The target was the tr-type G domain of the tetracycline resistance protein TetP from Clostridium perfringens.

Target sequence: KKIINIGIVAHVDAGKTTITENLLYYSGAIKSVGRVDLGNTQTDSMELERKRGITIKSSTISFNWNNVKVNIIDTPGHVDFISEVERSLNSLDGAILVISGVEGIQSQTRILFDTLKELNIPTIIFVNKLDRIGANFNKVFEEIKKNMSNKVVRLQEVYDVGSKAVYIKKLFDTCIINDDAINVLSDLDEAFLERYIGGIEPDKEEIQEKLSLYAREGSLYPVFCGAAAIGLGIEDLLDGICSYFPFASND

Starting minibinder sequence: MTAEERRLLAQMEALKEEVHRAKREARRRGASEDVLRAIRGDGVPILVRLAAKLILAKRRRAAQ

Folding the sequences together gives this model.
């Protein structure tokens, strides 16, 4: 059985709870979004714990996608749970770092990214809120490259940003060449660079395989985007979790 | 436990007390629950960073 343990981290108000609920909804683990308007992401088990008046502890929320069991490891939102934060970080196979498409990189964003990088936790970046007035995906992507890491690869094109008409197309469905992928793979993979300089055009399947390889070891950062509040980009993110994070070891 | 590990744990406890103090002050001033939640949330990324440093320190000790 393939298992991936993930955490979702974000600057406050970037949409962590909404993304969590939508991952559960689109994977079929829950039947409606918003059941847990209790102030954060809640599972049925956490609601039951609250009703019984017992101590809230770290809990695992799980779903299945593409024959992979994905566990969302809840990072406590409360400074009183020091040992739970350490335990949560130690259990992660990958992390989703959520960035607002409106606000861009904020102070907590840098702290969280640097922390994930120090621990060598494979990281997918999700640029959220692209339906909102003022959202600008290309601007935020350039901020990420300049201020966080140049090992970032866009996997989607997005259209009509800043309105409810926003939509997404996968880059590998619309582009012959993914420039982000070529640039980053050339930096990481000497054989890839030598073939590319020598005029050998990499095919789509080779690029996708190498992106997965290097993302799973934490050497590059796939960038997804969407608007979790309207469900945009969530299925692509589910696919990305399964493609770009390593499976949990049996240890 | 190393001196570094003890120092990191102390910093995490100090962060907890700082957040509690800020919450008490905000509540005394009549802050809404939204504001109080924001104060608690502001401390979490710093706690995560300190926890990561503690993990790395423990890994260094285990490697000896």
């Amino acid at each position: 059985k393939k298992i991936i343990n993930i955490g979702i981290v974000a600057h406050v108000d970037a949409g962590k709870t909404t993304i969590t609920e939508n991952l559960l909804y689109y994977s079929g683990a829950i039947k409606s979004v918003g059941r847990v308007d209790l102030g954060n992401t809640q599972t049925d088990s956490m609601e039951l714990e609250r009703k019984r008046g017992i101590t809230i502890k770290s809990s695992t929320i799980s779903f299945n996608w593409n024959n992979v069991k994905v566990n969302i490891i809840d990072t406590p939102g409360h400074v009183d749970f020091i040992s739970e934060v350490e335990r949560s970080l130690n259990s992660l196979d990958g992390a989703i770092l959520v960035i607002s498409g409106v606000e861009g990189i904020q102070s907590q964003t840098r702290i969280l990214f640097d922390t994930l990088k120090e621990l060598n936790i494979p990281t997918i970046i999700f640029v959220n809120k692209l339906d909102r007035i003022g959202a600008n995906f290309n601007k935020v992507f350039e901020e990420i490259k300049k201020n966080m890491s140049n090992k970032v690869v866009r996997l989607q094109e997005v259209y009509d940003v800043g309105s409810k008409a926003v939509y997404i197309k996968k880059l590998f469905d619309t582009c012959i060449i993914n420039d982000d992928a070529i640039n980053v793979l050339s930096d990481l993979d000497e054989a890839f660079l030598e073939r590319y300089i020598g005029g050998i055009e990499p095919d789509k399947e080779e690029i996708q395989e190498k992106l997965s390889l290097y993302a799973r070891e934490g050497s590059l950062y796939p960038v997804f985007c969407g608007a979790a509040a309207i469900g945009l980009g969530i299925e692509d993110l589910l696919d990305g979790i399964c493609s770009y994070f390593p499976f949990a070891s049996n240890d | 436990m190393t001196a570094e590990e003890r120092r990191l744990l102390a910093q995490m406890e100090a962060l907890k007390e700082e957040v509690h103090r800020a919450k008490r002050e905000a509540r005394r001033r009549g802050a809404s629950e939204d504001v109080l939640r924001a104060i608690r949330g502001d401390g979490v990324p710093i706690l995560v960073r300190l926890a990561a440093k503690l993990i790395l320190a423990k890994r260094r000790r285990a490697a000896q």

Nothing was measured experimentally; all structures and binding effects were computational predictions.

## Design 1: position 44

The change p.Val44Thr replaced a valine in the binder's second helix that rested against target loop residue Gly77. Once it was introduced, the predicted interaction weakened, and the starting design remained the current lead. The variant could not be placed reliably on the target. Because threonine resembles valine in shape, the likely cost was a hydroxyl in a site suited to a methyl group.

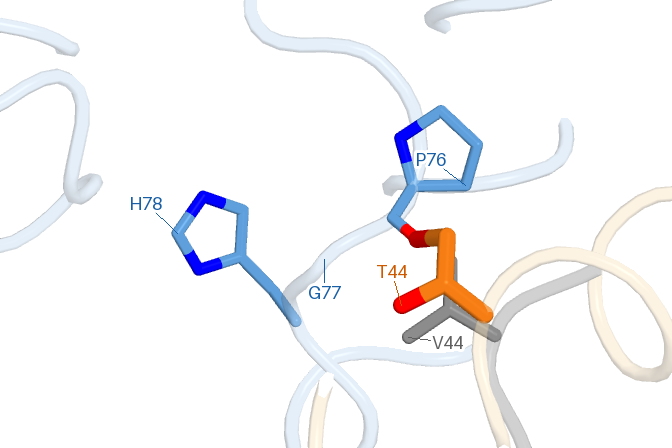
The p.Val44Thr site beside target Pro76, Gly77 and His78, with the old side chain in gray, the new one in orange and target residues in blue. Each close-up shows one of several predicted models, with close polar atoms joined by dashes; the description keeps to bonds found in a majority of the models.

## Design 2: positions 47 and 55

The pair p.Leu47Trp + p.Ile55His altered the same helix, where Leu47 had contacted target Val79 and Val85, and Ile55 target Glu86, Leu89, Asn90 and Leu119. Predicted binding strength was far lower than for the current lead. No dependable binding geometry emerged. Tryptophan may have been too bulky, or histidine too polar, for these largely aliphatic sites.

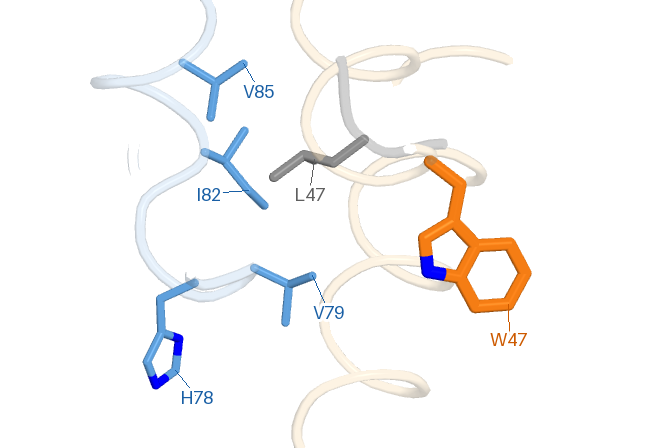
The p.Leu47Trp change, laid onto the earlier design's pose, with target His78, Val79, Ile82 and Val85.

## Design 3: position 45

In p.Pro45Val, valine replaced a proline within the second helix that lay against target Gln108 and Leu112. This made for a far better predicted binder, which became the current lead. Val45 kept both contacts and added target Ile111, although binder Arg40 lost its contact with target His78. Proline lacks the amide hydrogen needed for helical hydrogen bonding, so valine probably regularized the helix while covering more hydrophobic surface.

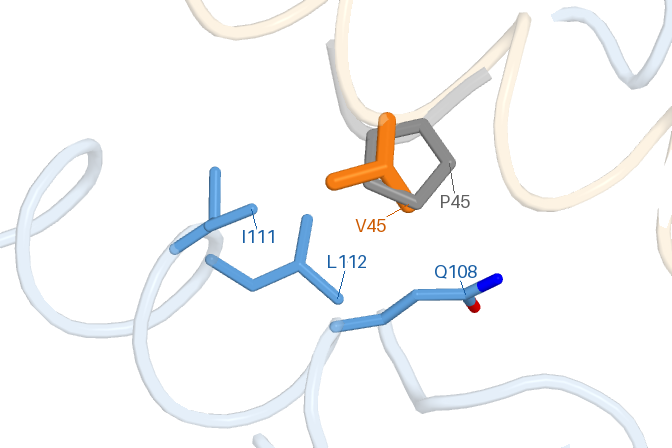
The p.Pro45Val change facing target Gln108, Ile111 and Leu112.

## Design 4: position 52

The change p.Ala52Met enlarged a second-helix residue that touched target Leu119. Grafting it onto the current lead greatly loosened the modelled grip, and it was not retained. Met52 reached target Thr115 and Glu118 as well as Leu119, but binder Val45 parted from target Leu112, and binder Leu56 from target Glu118. The longer side chain plausibly propped the helices apart, gaining contacts at its neighbours' expense.

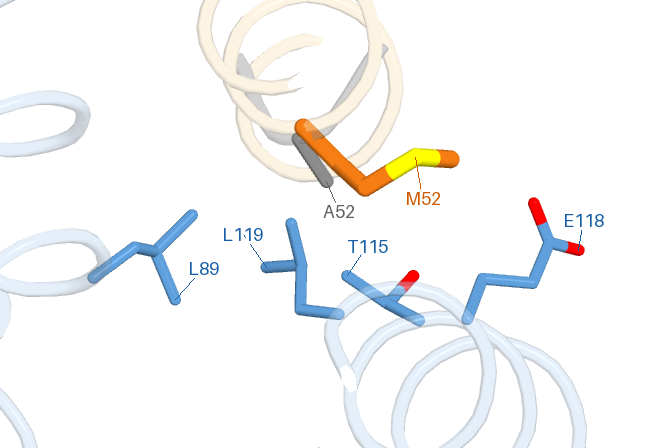
The p.Ala52Met change among target Leu89, Thr115, Glu118 and Leu119.

## Design 5: positions 42 and 47

The combination p.Asp42Leu + p.Leu47Tyr replaced an aspartate hydrogen-bonded to target Gln108 and a leucine seated on target Val79, Ile82 and Val85. Its computed effect, relative to the current lead, was to reduce binding sharply. Leu42 only grazed Gln108, while Tyr47 kept the leucine's partners. The missing hydrogen bond, an awkwardly fitting aromatic ring, or both could have been responsible.

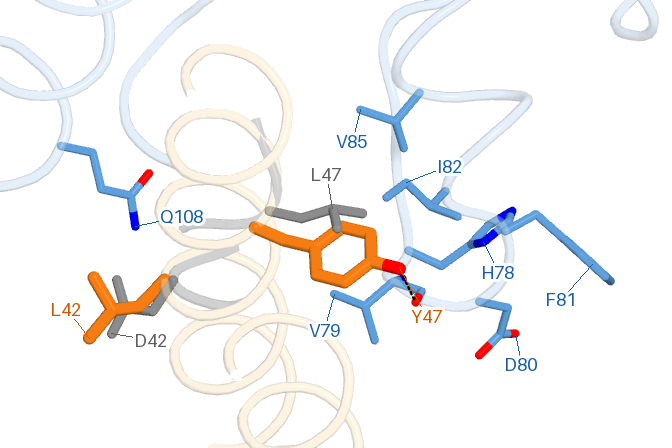
The p.Asp42Leu + p.Leu47Tyr changes with target His78 to Ile82, Val85 and Gln108.

## Design 6: positions 16 and 49

The pair p.Lys16Tyr + p.Arg49Tyr involved both binder helices. Lys16, in the first, had contacted target Val79 and Asp80, and Arg49 had contacted target Ile111. With both tyrosines introduced, the predicted interaction became much weaker than the current lead's. Each kept its predecessor's partners, and Tyr16 hydrogen-bonded to Asp80, while target Gly77 exchanged binder Val44 for Arg40. Removing positive charge beside the acidic Asp80 may have contributed, although neither change was tested alone.

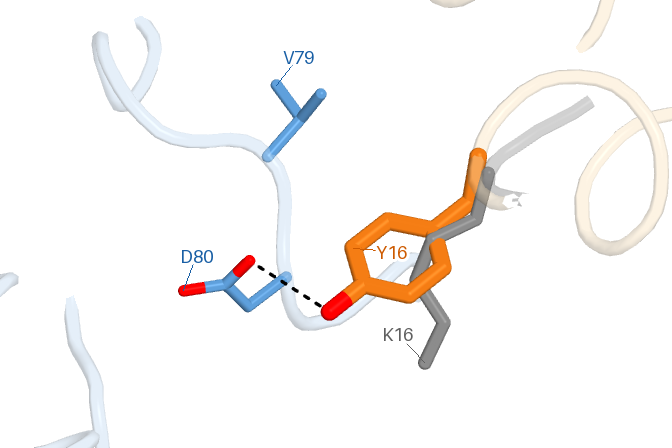
The p.Lys16Tyr change next to target Val79 and Asp80.

## Design 7: position 59

Near the binder's C terminus, p.Arg59Trp replaced an arginine that only brushed target Asn90 and Leu119. Binding strength for this variant was predicted to be far below that of the current lead. Its position on the target was uncertain, and the arginine's marginal contacts did not explain so large a loss.

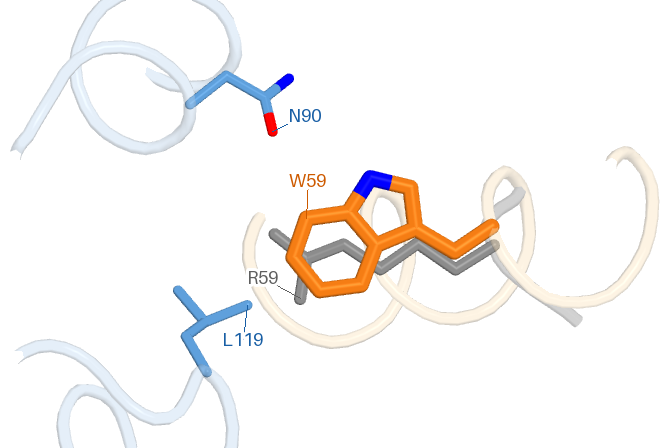
The p.Arg59Trp change, superimposed on the earlier design's pose, near target Asn90 and Leu119.

## Design 8: positions 38 and 48

The changes p.Ala38Ser + p.Val48Leu both lay in the second helix, where Ala38 scarcely reached target Gln108 and Val48 rested on target Leu89. They made for an essentially unchanged binder in the predictions and were not carried forward. Ser38 remained peripheral, and Leu48 added target Val85. Binder Leu15 and Lys58 gained packing against target Val79 and Glu86, respectively, but binder Leu47 lost target Ile82, so gains and losses may have cancelled.

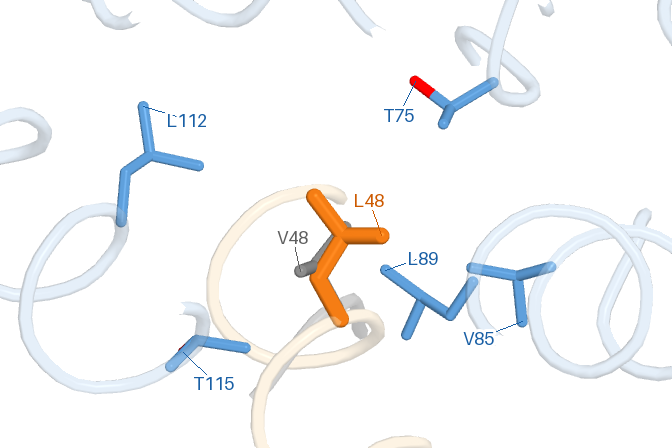
The p.Val48Leu change among target Thr75, Val85, Leu89, Leu112 and Thr115.

## Design 9: positions 38 and 48

The pair p.Ala38His + p.Val48Ile replaced the same alanine near target Gln108 and the same valine on target Leu89. Grafting it onto the current lead improved the predicted grip, and both changes were kept. His38 reached target loop residue Val12, while Ile48 spanned target Leu89 and Leu112. Histidine may have extended the interface, and isoleucine may have filled more space while preserving valine's beta-branching, but their contributions could not be separated.

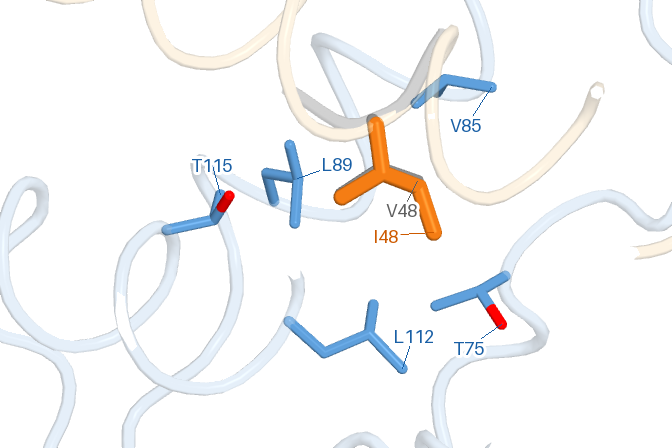
The p.Val48Ile change among target Thr75, Val85, Leu89, Leu112 and Thr115.

## Design 10: position 56

Late in the second helix, p.Leu56Phe replaced a leucine lying against target Glu118 and Leu119. Its effect was to reduce predicted binding substantially relative to the current lead. Phe56 retained both partners, but binder Ile48 no longer met target Leu112. The rigid ring perhaps altered how the helix sat, disturbing packing two turns away.

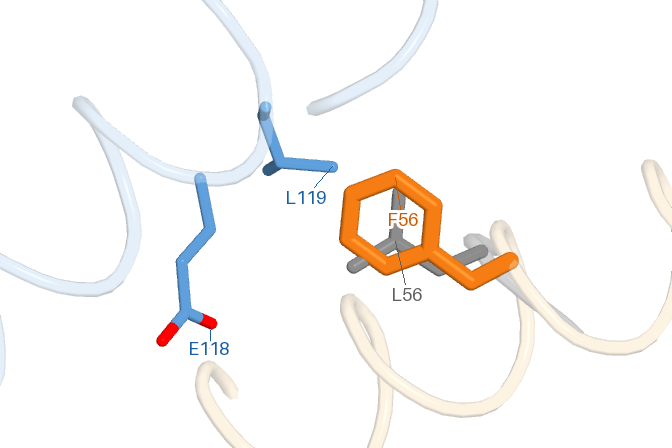
The p.Leu56Phe change beside target Glu118 and Leu119.

## Design 11: position 43

The change p.Gly43Trp put a large side chain on a second-helix position that had made only glancing contact with target Val79. Once it was introduced, the modelled interaction weakened, and the current lead stood. Trp43 settled against Val79, while binder Val19 lost its contact there. The indole apparently displaced an existing partner from surface that was already covered.

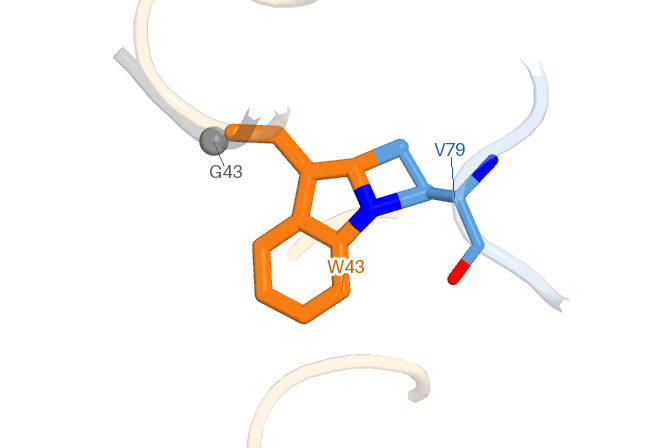
The p.Gly43Trp change with target Val79.

## Design 12: position 13

In the first helix, p.Glu13Pro replaced a glutamate that leaned on target Ile82. Computed binding strength seemed level with the current lead, which was retained. Pro13 made no consistent target contact, binder Val19 lost target Val79, and binder His20 lost its hydrogen bond to target Asp80. New contacts may have compensated: binder Lys16 hydrogen-bonded to the Asp80 backbone, and binder Val44 and Ile48 met target Pro76.

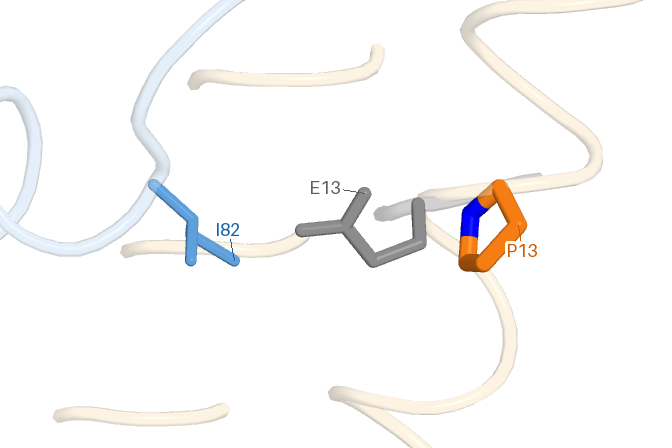
The p.Glu13Pro change near target Ile82.

## Design 13: positions 45 and 52

The combination p.Val45Tyr + p.Ala52Met replaced the valine on target Gln108, Ile111 and Leu112 and the alanine on target Leu119. It made for a far worse predicted binder than the current lead. Tyr45 hydrogen-bonded to the backbone of target Ala10 but left Ile111. Met52 again added target Thr115 and Glu118, and binder Arg49 hydrogen-bonded to Thr115. However, the salt bridge from binder Arg37 to target Asp13 disappeared, and binder His38 and Ile48 lost target Val12 and Leu89, respectively. Since Met52 alone had been costly, it may have accounted for the loss, leaving tyrosine's effect unresolved.

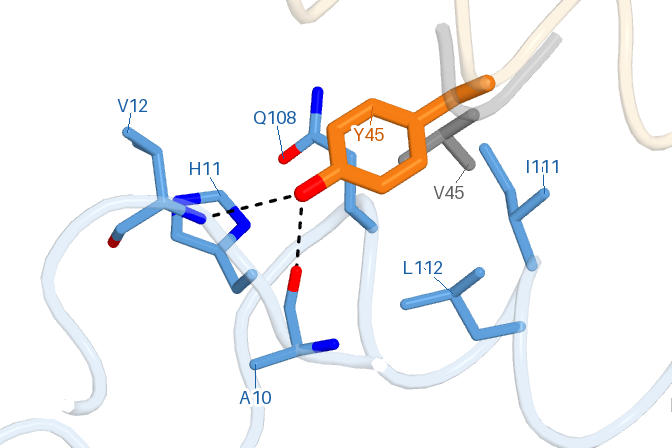
The p.Val45Tyr change with target Ala10 to Val12, Gln108, Ile111 and Leu112.

## Design 14: positions 16, 40 and 41

This design combined p.Lys16Arg + p.Arg40Glu + p.Gly41Ser. Lys16 had contacted target Val79 and Asp80, Arg40 had no stable target partner, and Gly41 just skirted target Val12 and Gln108. Grafting the set onto the current lead improved its computed grip, and all three changes were carried forward.

Arg16 kept its packing and formed a salt bridge with target Asp80. Glu40 lay against target His78 and hydrogen-bonded to the Val79 backbone, while Ser41 touched target Val12 and hydrogen-bonded to Gln108. Binder Ile48 also gained target Thr75 and Val85. Better polar complementarity around the hydrophobic centre was the likely reason, although no single change could be credited.

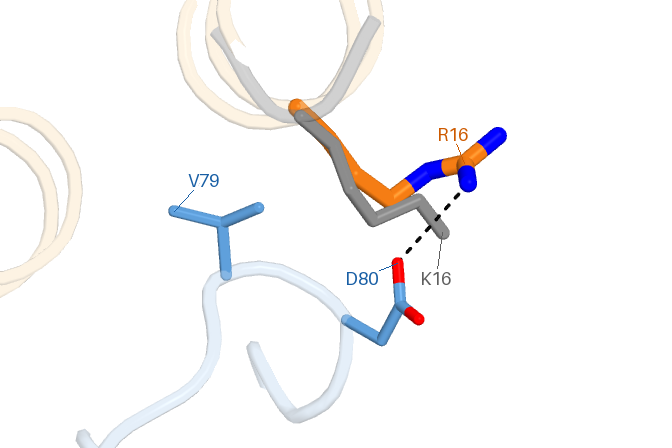
The p.Lys16Arg change next to target Val79 and Asp80.

## Design 15: positions 49 and 55

The pair p.Arg49Leu + p.Ile55Asn replaced the arginine on target Ile111 and the isoleucine nestled among target Glu86, Leu89, Asn90 and Leu119. Its predicted effect, relative to the current lead, was to reduce binding. Leu49 still touched Ile111, and binder Leu54 gained target Glu86, but Asn55 offered only a hydrogen bond to Asn90. That bond probably could not replace isoleucine's broad packing, consistent with the earlier design containing His55.

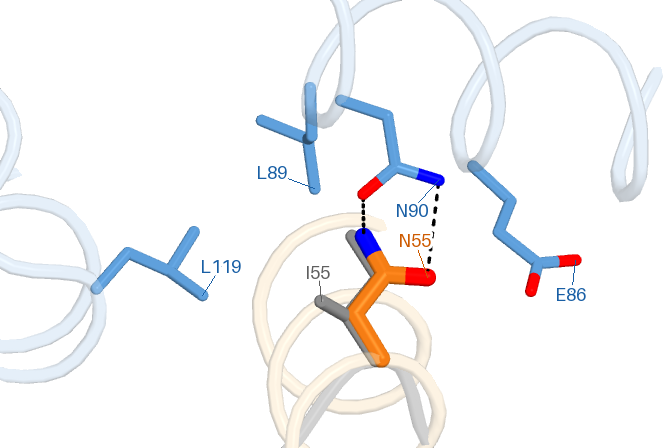
The p.Ile55Asn change among target Glu86, Leu89, Asn90 and Leu119.

## Design 16: positions 13, 19 and 41

In p.Glu13Met + p.Val19Leu + p.Ser41Lys, the outgoing glutamate lightly touched target Ile82, the valine contacted target Val79, and the serine engaged target Val12 and Gln108. Once these changes were introduced into the current lead, the predicted interaction weakened greatly. Met13 and Leu19 reproduced the earlier contacts, whereas Lys41 kept Val12 but lost the hydrogen bond to Gln108. Binder Ala51 also left target Glu86. Lysine may have been too long for this site, though the other changes could have contributed.

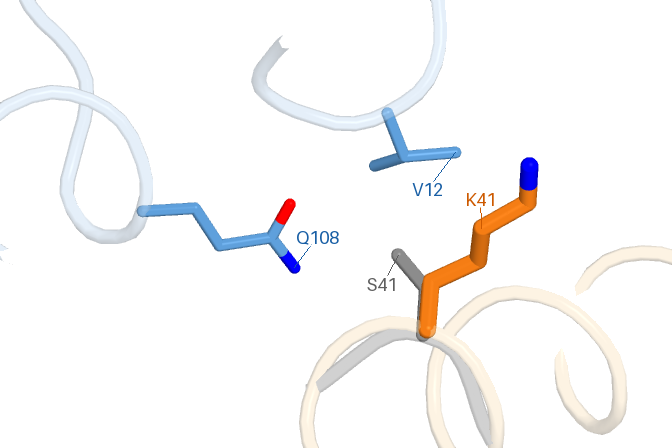
The p.Ser41Lys change with target Val12 and Gln108.

## Design 17: positions 41, 44 and 48

The set p.Ser41Thr + p.Val44His + p.Ile48Arg ran along one face of the second helix. Ser41 had engaged target Val12 and Gln108, Val44 target Gly77 and His78, and Ile48 target Thr75, Val85, Leu89 and Leu112. Modelled binding strength was far lower than for the current lead, and the binder shifted on the target.

Thr41 kept only the Gln108 hydrogen bond, and His44 met target Pro76, Gly77 and Val85, hydrogen-bonding to the Pro76 backbone. Arg48 retained only Val85 and approached the target's own Lys16, another positive charge. Target Asp13 lost both its hydrogen bond with binder His38 and its unfavourable proximity to binder Asp34. Placing a charge in a hydrophobic site was a plausible cause, but it was not isolated.

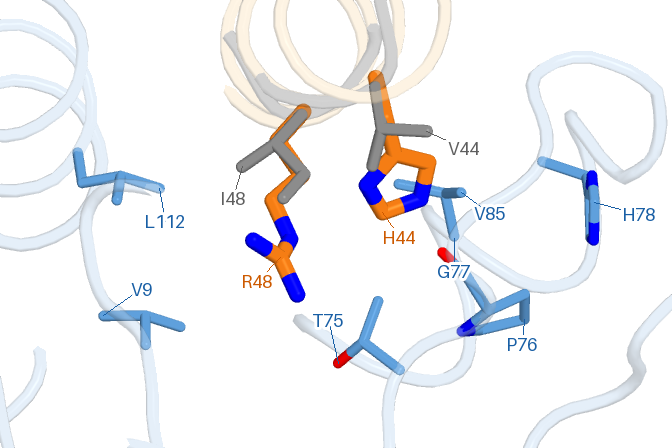
The p.Val44His + p.Ile48Arg changes with target Val9, Thr75 to His78, Val85 and Leu112.

## The resulting binder and its interface

Design 14 ranked best overall and was predicted to bind far better than the starting design, with a confidently modelled interface. It carried p.Lys16Arg + p.Ala38His + p.Arg40Glu + p.Gly41Ser + p.Pro45Val + p.Val48Ile.

Final sequence: MTAEERRLLAQMEALREEVHRAKREARRRGASEDVLRHIESDGVVILIRLAAKLILAKRRRAAQ

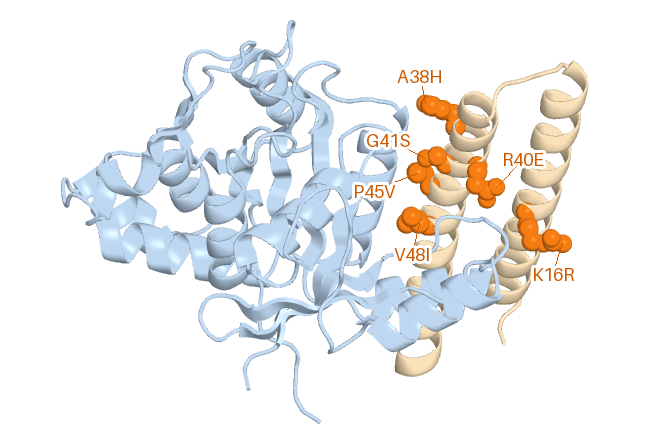
The whole final complex, with the target in pale blue, the binder in pale orange and side chains that differ from the start as orange spheres.

The predictions favoured a second helix presenting medium-sized aliphatic side chains. Binder Val44 and Leu47 covered the target surface from Gly77 to Val85, Val45 and Ile48 converged on target Leu112, and Ile55 and Leu56 met target Leu119 beside a small Ala52. Valine in place of proline at position 45 was the only gain attributable to a single change.

Around this core, the favoured designs matched polar groups to specific partners: binder Arg16 and His20 to target Asp80, Arg37 and His38 to target Asp13, Glu40 to the target Val79 backbone, and Ser41 and Asp42 to target Gln108.

The predictions disfavoured threonine at binder position 44 and added bulk at 43, 52, 56 and 59. Less certainly, because the changes came in combinations, they also disfavoured aromatic residues at 47, polar residues at 55 and long cationic side chains at 41 and 48. Overall, they favoured side chains that fitted the available space without dislodging their neighbours from the target.